Biochemist: The target is an S24 family peptidase from Alphaproteobacteria: MHNADIRQRLDRMIRDRGSDYASLSRIIGRNPAYIQQFIKRGVPRRLSELDRKRLAQHFGIPESQLGAPESAPARPPAESLLPSSISYPSPQSALAIPFLDVGASAGDGTDPDSEKHTAALLFEPRYARTLASANPTALSAITVTGDSMFPTLSDGDQIIVDTADSARLRDGIYVIRVDGALLVKRLSLHPATRRLSIRSDNSSYPSYDNVDPADVEIIGRVRWVGRTLT

The starting nanobody, numbered sequentially, is: QVQLVESGGALVQPGGSLRLSCAASGFLFRANNMRWYRQAPGKEREWVATIQRVGDLTAYEDSVKGRFTISRDDARNTVYLQMNSLKPEDTAVYYCAKRYFSISPGQPGTSWGQGTQVTVSS

Structural biologist: All structures and effects we discuss are computed predictions, plausible but unverified by measurement.

Biochemist: The first trial puts N33F and R53Y into the binder. N33 grazes target A214, while R53 hydrogen-bonds to the target's V216 backbone and rests against I218. What affinity change is expected?

Structural biologist: A large decrease, with no reliable binding pose. Losing arginine's hydrogen bond or crowding in aromatic rings could be responsible. The starting design remains the parent sequence.

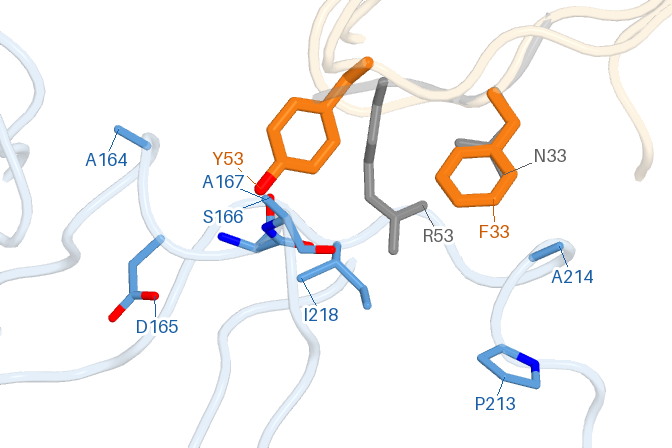
R53Y and N33F are overlaid on the parent's pose near target P213, A214 and I218, with old side chains gray, new ones orange and target residues blue. Dashes in these pictures mark polar contacts in a single prediction; only those that persist from model to model count as bonds in the text.

Biochemist: Binder N32 hydrogen-bonds to target E217, and binder Y100 brushes target D215. Briefly, how do N32R and Y100R change binding?

Structural biologist: They're predicted to erode it severely, leaving the binder's placement uncertain. Adding positive charge near acidic residues apparently isn't enough.

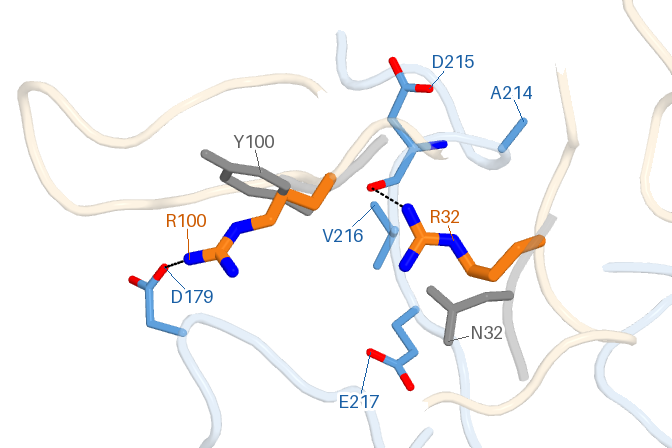
N32R and Y100R appear with target D215 and E217.

Biochemist: Assume N33P and I103M are introduced. N33 skims target A214; I103 contacts target V178 and Y208, and its backbone bonds to D179. Is binding predicted to drop?

Structural biologist: No, it's predicted to rise, and both mutations enter the parent sequence. P33 settles against target A214, while M103 keeps isoleucine's contacts and adds target L183. Binder R30, A31 and R35 gain polar links to target T163, I218 and D212, respectively. Proline may stiffen CDR1 and flexible methionine may fit the hydrophobic patch better, but their contributions can't be separated.

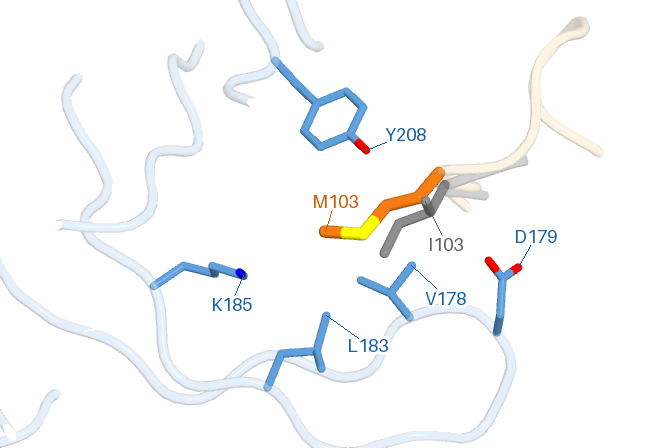
I103M is shown among target V178, D179, L183 and Y208.

Biochemist: Binder A31 shares a backbone hydrogen bond with target I218 and lies against I219. What is the expected affinity change for A31L?

Structural biologist: A steep decrease, without a dependable pose. Leucine is probably too bulky where the two backbones approach so closely.

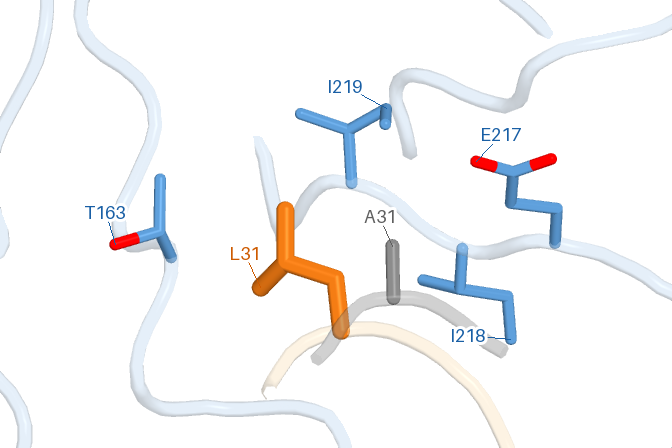
A31L sits beside target E217, I218 and I219.

Biochemist: Binder R99 forms a salt bridge with target D215, and binder S104 lightly touches target D179. Explain what R99N with S104N does to binding.

Structural biologist: It greatly weakens predicted binding, and no convincing complex emerges. Short, neutral asparagine cannot replace the salt bridge, a plausible cause, though S104N may contribute.

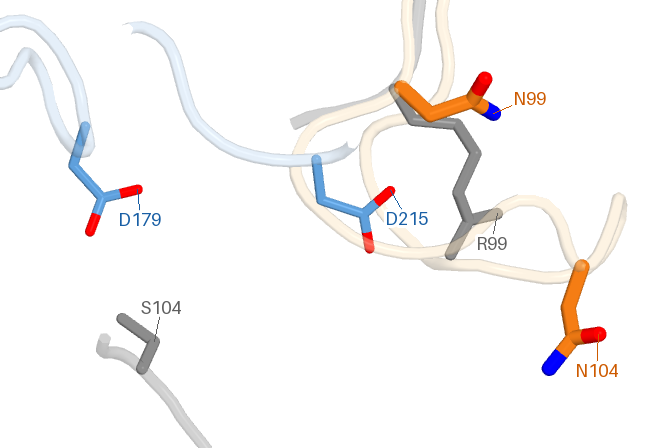
R99N and S104N are superimposed on the parent's pose beside target D179 and D215.

Biochemist: Suppose we take R30N, where the binder's arginine hydrogen-bonds to the backbone of target T163. Is binding predicted to fall?

Structural biologist: Yes, sharply, and the pose becomes uncertain. Asparagine can donate hydrogen bonds too, but probably lacks the reach.

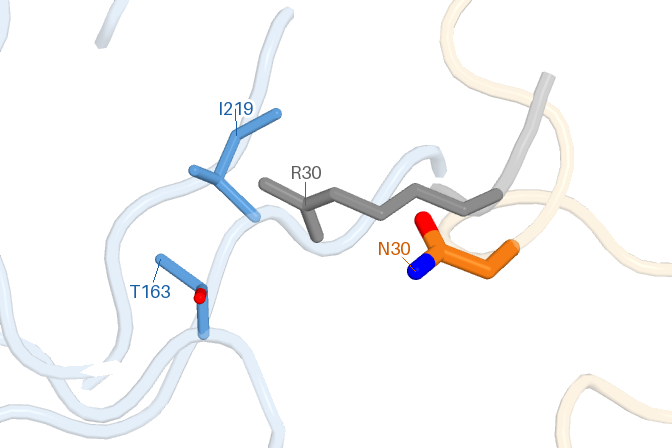
R30N appears near target T163 and I219.

Biochemist: R30T replaces that same partner of target T163. What should happen to affinity?

Structural biologist: A large predicted decrease. T30 only grazes target S166, again suggesting that this position needs arginine's length or charge.

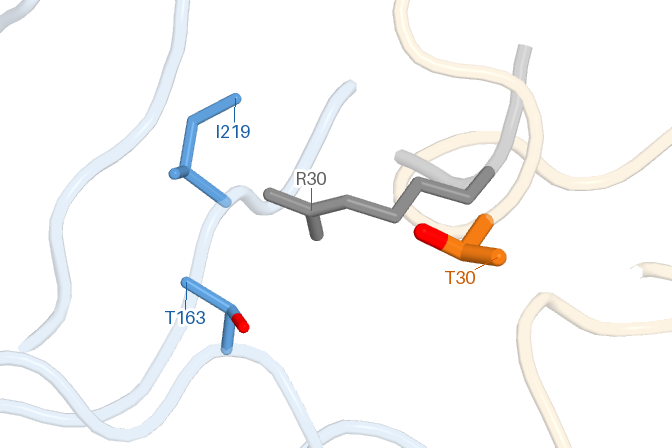
R30T is drawn with target T163 and I219.

Biochemist: Binder L28 brushes target E217 and I219, and binder P108 skims target D215. How do L28I and P108S affect binding?

Structural biologist: They boost modelled binding, so both join the parent sequence. I28 packs against target I219 and bonds through its backbone to E217; S108 has no lasting contact. Binder R30 adds contacts with target T163 and I219, although binder R35 loses salt bridges to target D212 and D215. Isoleucine's branching may seat CDR1 better, but serine could also help by relaxing CDR3.

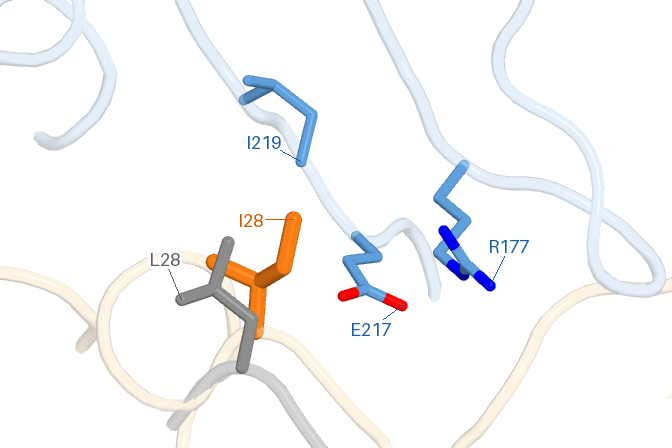
L28I is shown with target R177, E217 and I219.

Biochemist: Binder R53 now bonds to the backbones of target P213 and V216 and leans on S166 and I218. With R53V, is binding predicted to drop?

Structural biologist: Yes, by a lot, with no trustworthy pose. Valine's short side chain cannot donate hydrogen bonds, so an anchor is probably lost.

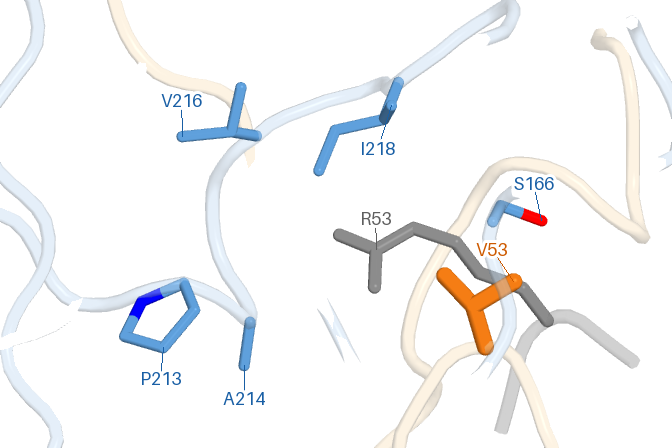
R53V appears among target S166, P213, V216 and I218.

Biochemist: Binder R30 bonds to the backbones of target T163 and I219, and binder P33 rests on target A214. What affinity change is expected from R30S with P33D?

Structural biologist: A major decrease. The binder shifts, neither new residue holds a contact, and binder A31 loses its hold on target E217, I218 and I219. Serine may be too short, and charged aspartate may suit the alanine surface poorly.

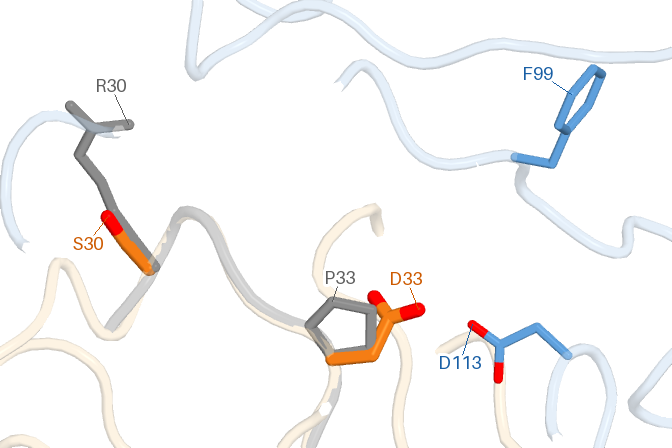
R30S and P33D are shown with target F99 and D113, the parent overlaid on the variant's pose.

Biochemist: Binder F29 has no consistent contact with the target. How does F29V change binding?

Structural biologist: It strengthens predicted binding and is carried into the parent sequence. V29 makes no stable contact either. Binder R99 gains a salt bridge to target D212, while binder I28 and R30 lose contacts with target I219, and binder F101 with target V216. These changes don't clearly explain the gain.

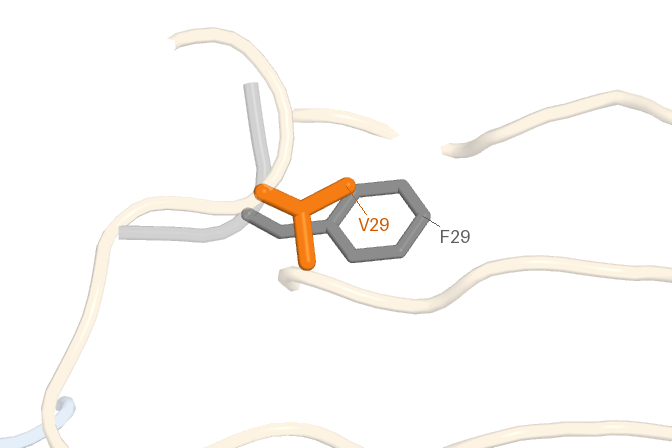
F29V is shown with no target residue close enough to draw.

Biochemist: Assume N32R and M103V come together. N32 lies against target E217; M103 contacts target V178, D179, L183 and Y208. Is binding expected to decline?

Structural biologist: Yes, greatly. R32 still meets target E217, but V103 loses target L183, and binder R53 loses its bonds to the target backbone. Valine may underfill the patch, or arginine may disturb its neighbours.

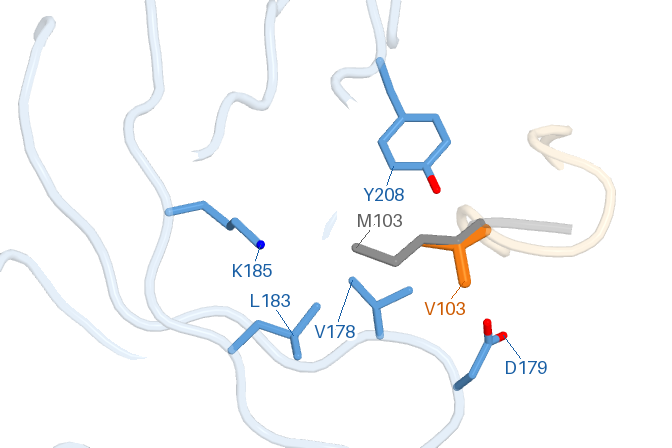
M103V sits near target V178, L183 and Y208.

Biochemist: Binder A31 contacts target I218 and I219, while binder R53 bonds to target P213 and V216. What is the expected affinity change for A31P with R53K?

Structural biologist: A large decrease. P31 keeps alanine's contacts and adds target E217, but K53 switches to target T163, S166 and I219, and the pose moves. Despite new contacts elsewhere, binder I28 and R99 lose their bonds to target E217 and D212, respectively. Lysine may not reproduce arginine's forked hydrogen bonding, though proline could also reshape CDR1.

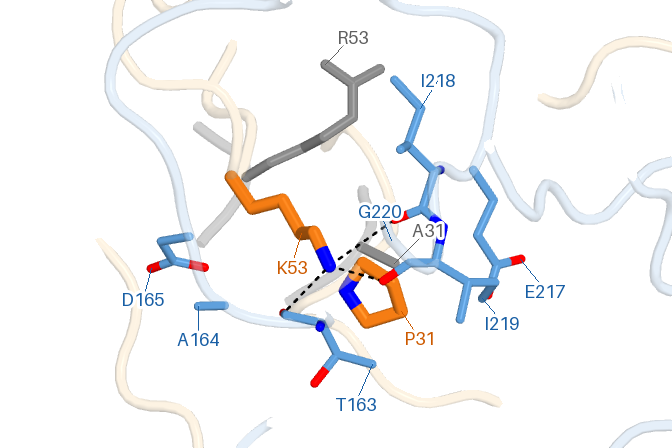
R53K and A31P appear with target T163, E217, I218 and I219.

Biochemist: How is binding changed by A31V and R53F, which replace those same two partners of the target backbone?

Structural biologist: It's predicted to suffer badly, with no settled pose. Phenylalanine's ring cannot supply arginine's hydrogen bonds, and valine may crowd the backbone pairing.

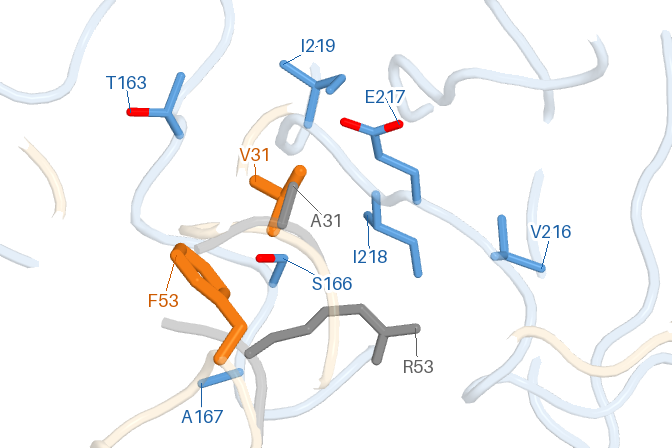
R53F and A31V are laid onto the parent's pose near target V216, I218 and I219.

Biochemist: Suppose A31R alone replaces the alanine beside target I218 and I219. Is binding predicted to drop?

Structural biologist: Yes, steeply. R31 still touches target I219, but the backbone bond to I218 disappears, suggesting again that there is little room here.

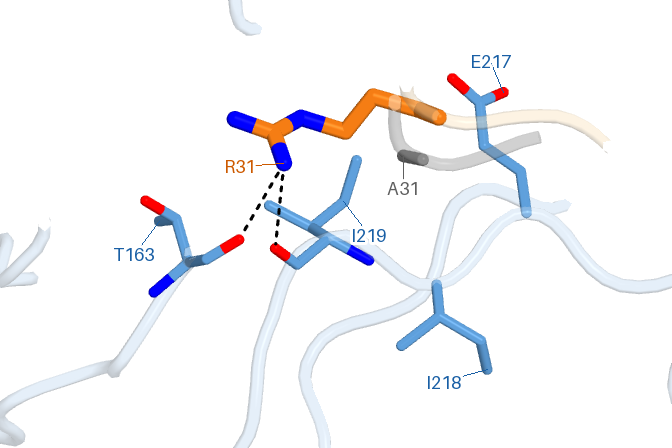
A31R is drawn beside target T163, I218 and I219.

Biochemist: Another trial pairs A31L, at that backbone contact, with M103L, where methionine meets target V178, L183 and Y208. What affinity change is expected?

Structural biologist: A large decrease, with no credible placement. A31L does similar predicted damage alone, so this says little about leucine at binder position 103.

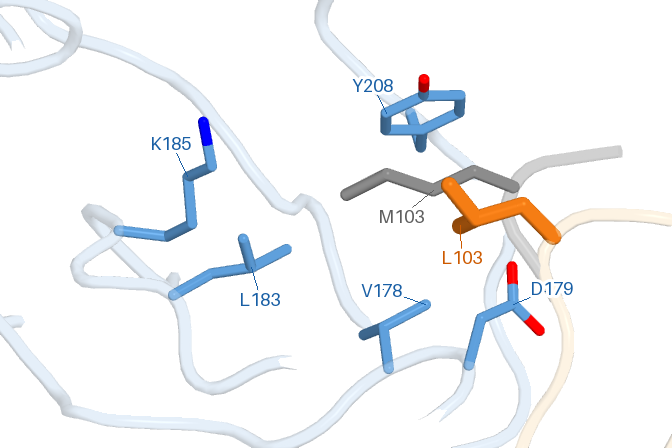
M103L appears among target V178, L183 and Y208.

Biochemist: Binder S104 just grazes target D179. Briefly, what does S104R do to binding?

Structural biologist: It leaves predicted binding about as it is, so the parent sequence stands. R104 also only brushes target D179, apparently forming no useful salt bridge.

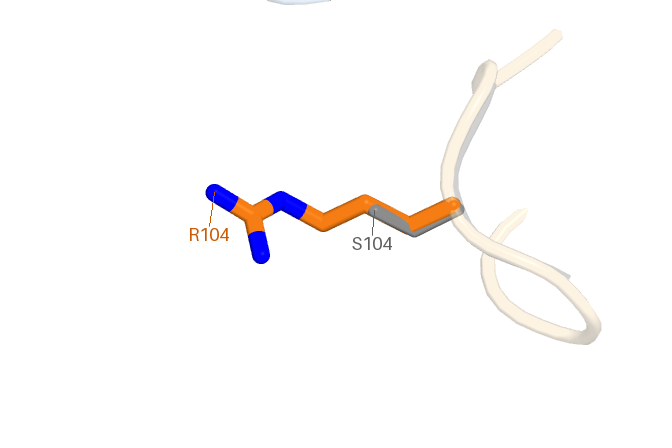
S104R is shown with no target residue near enough to include.

Biochemist: Which design is best overall?

Structural biologist: The one carrying L28I, F29V, N33P, I103M and P108S, predicted to bind far better than the start, with a confidently modelled interface: QVQLVESGGALVQPGGSLRLSCAASGFIVRANPMRWYRQAPGKEREWVATIQRVGDLTAYEDSVKGRFTISRDDARNTVYLQMNSLKPEDTAVYYCAKRYFSMSPGQSGTSWGQGTQVTVSS

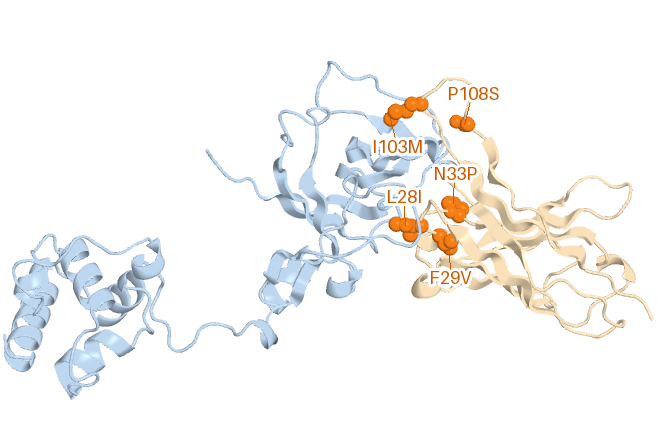
The whole final complex shows the target in pale blue, the binder in pale orange and side chains differing from the start as orange spheres.

Biochemist: What does this target want from a binder?

Structural biologist: The predictions favor hydrogen bonds to its backbone: long arginines at binder positions 30 and 53 reach target T163, P213 and V216, while small binder A31 pairs with target I218. Nearby, binder I28 and N32 meet target E217, binder P33 covers target A214, and binder V54 rests on target A164 and A167.

In CDR3, they favor positively charged R99 against target D212 and D215, and polar S102 bonding to target D179. The binder's hydrophobic F101 and M103 cover the target patch around V178 and Y208, though V54, F101 and S102 are supported by contacts alone.

They argue against enlarging binder A31 or shortening R30 or R53, and, less directly, against replacing R99 or putting aspartate at 33. Extra arginines near the target's acidic residues bring no predicted benefit in these trials.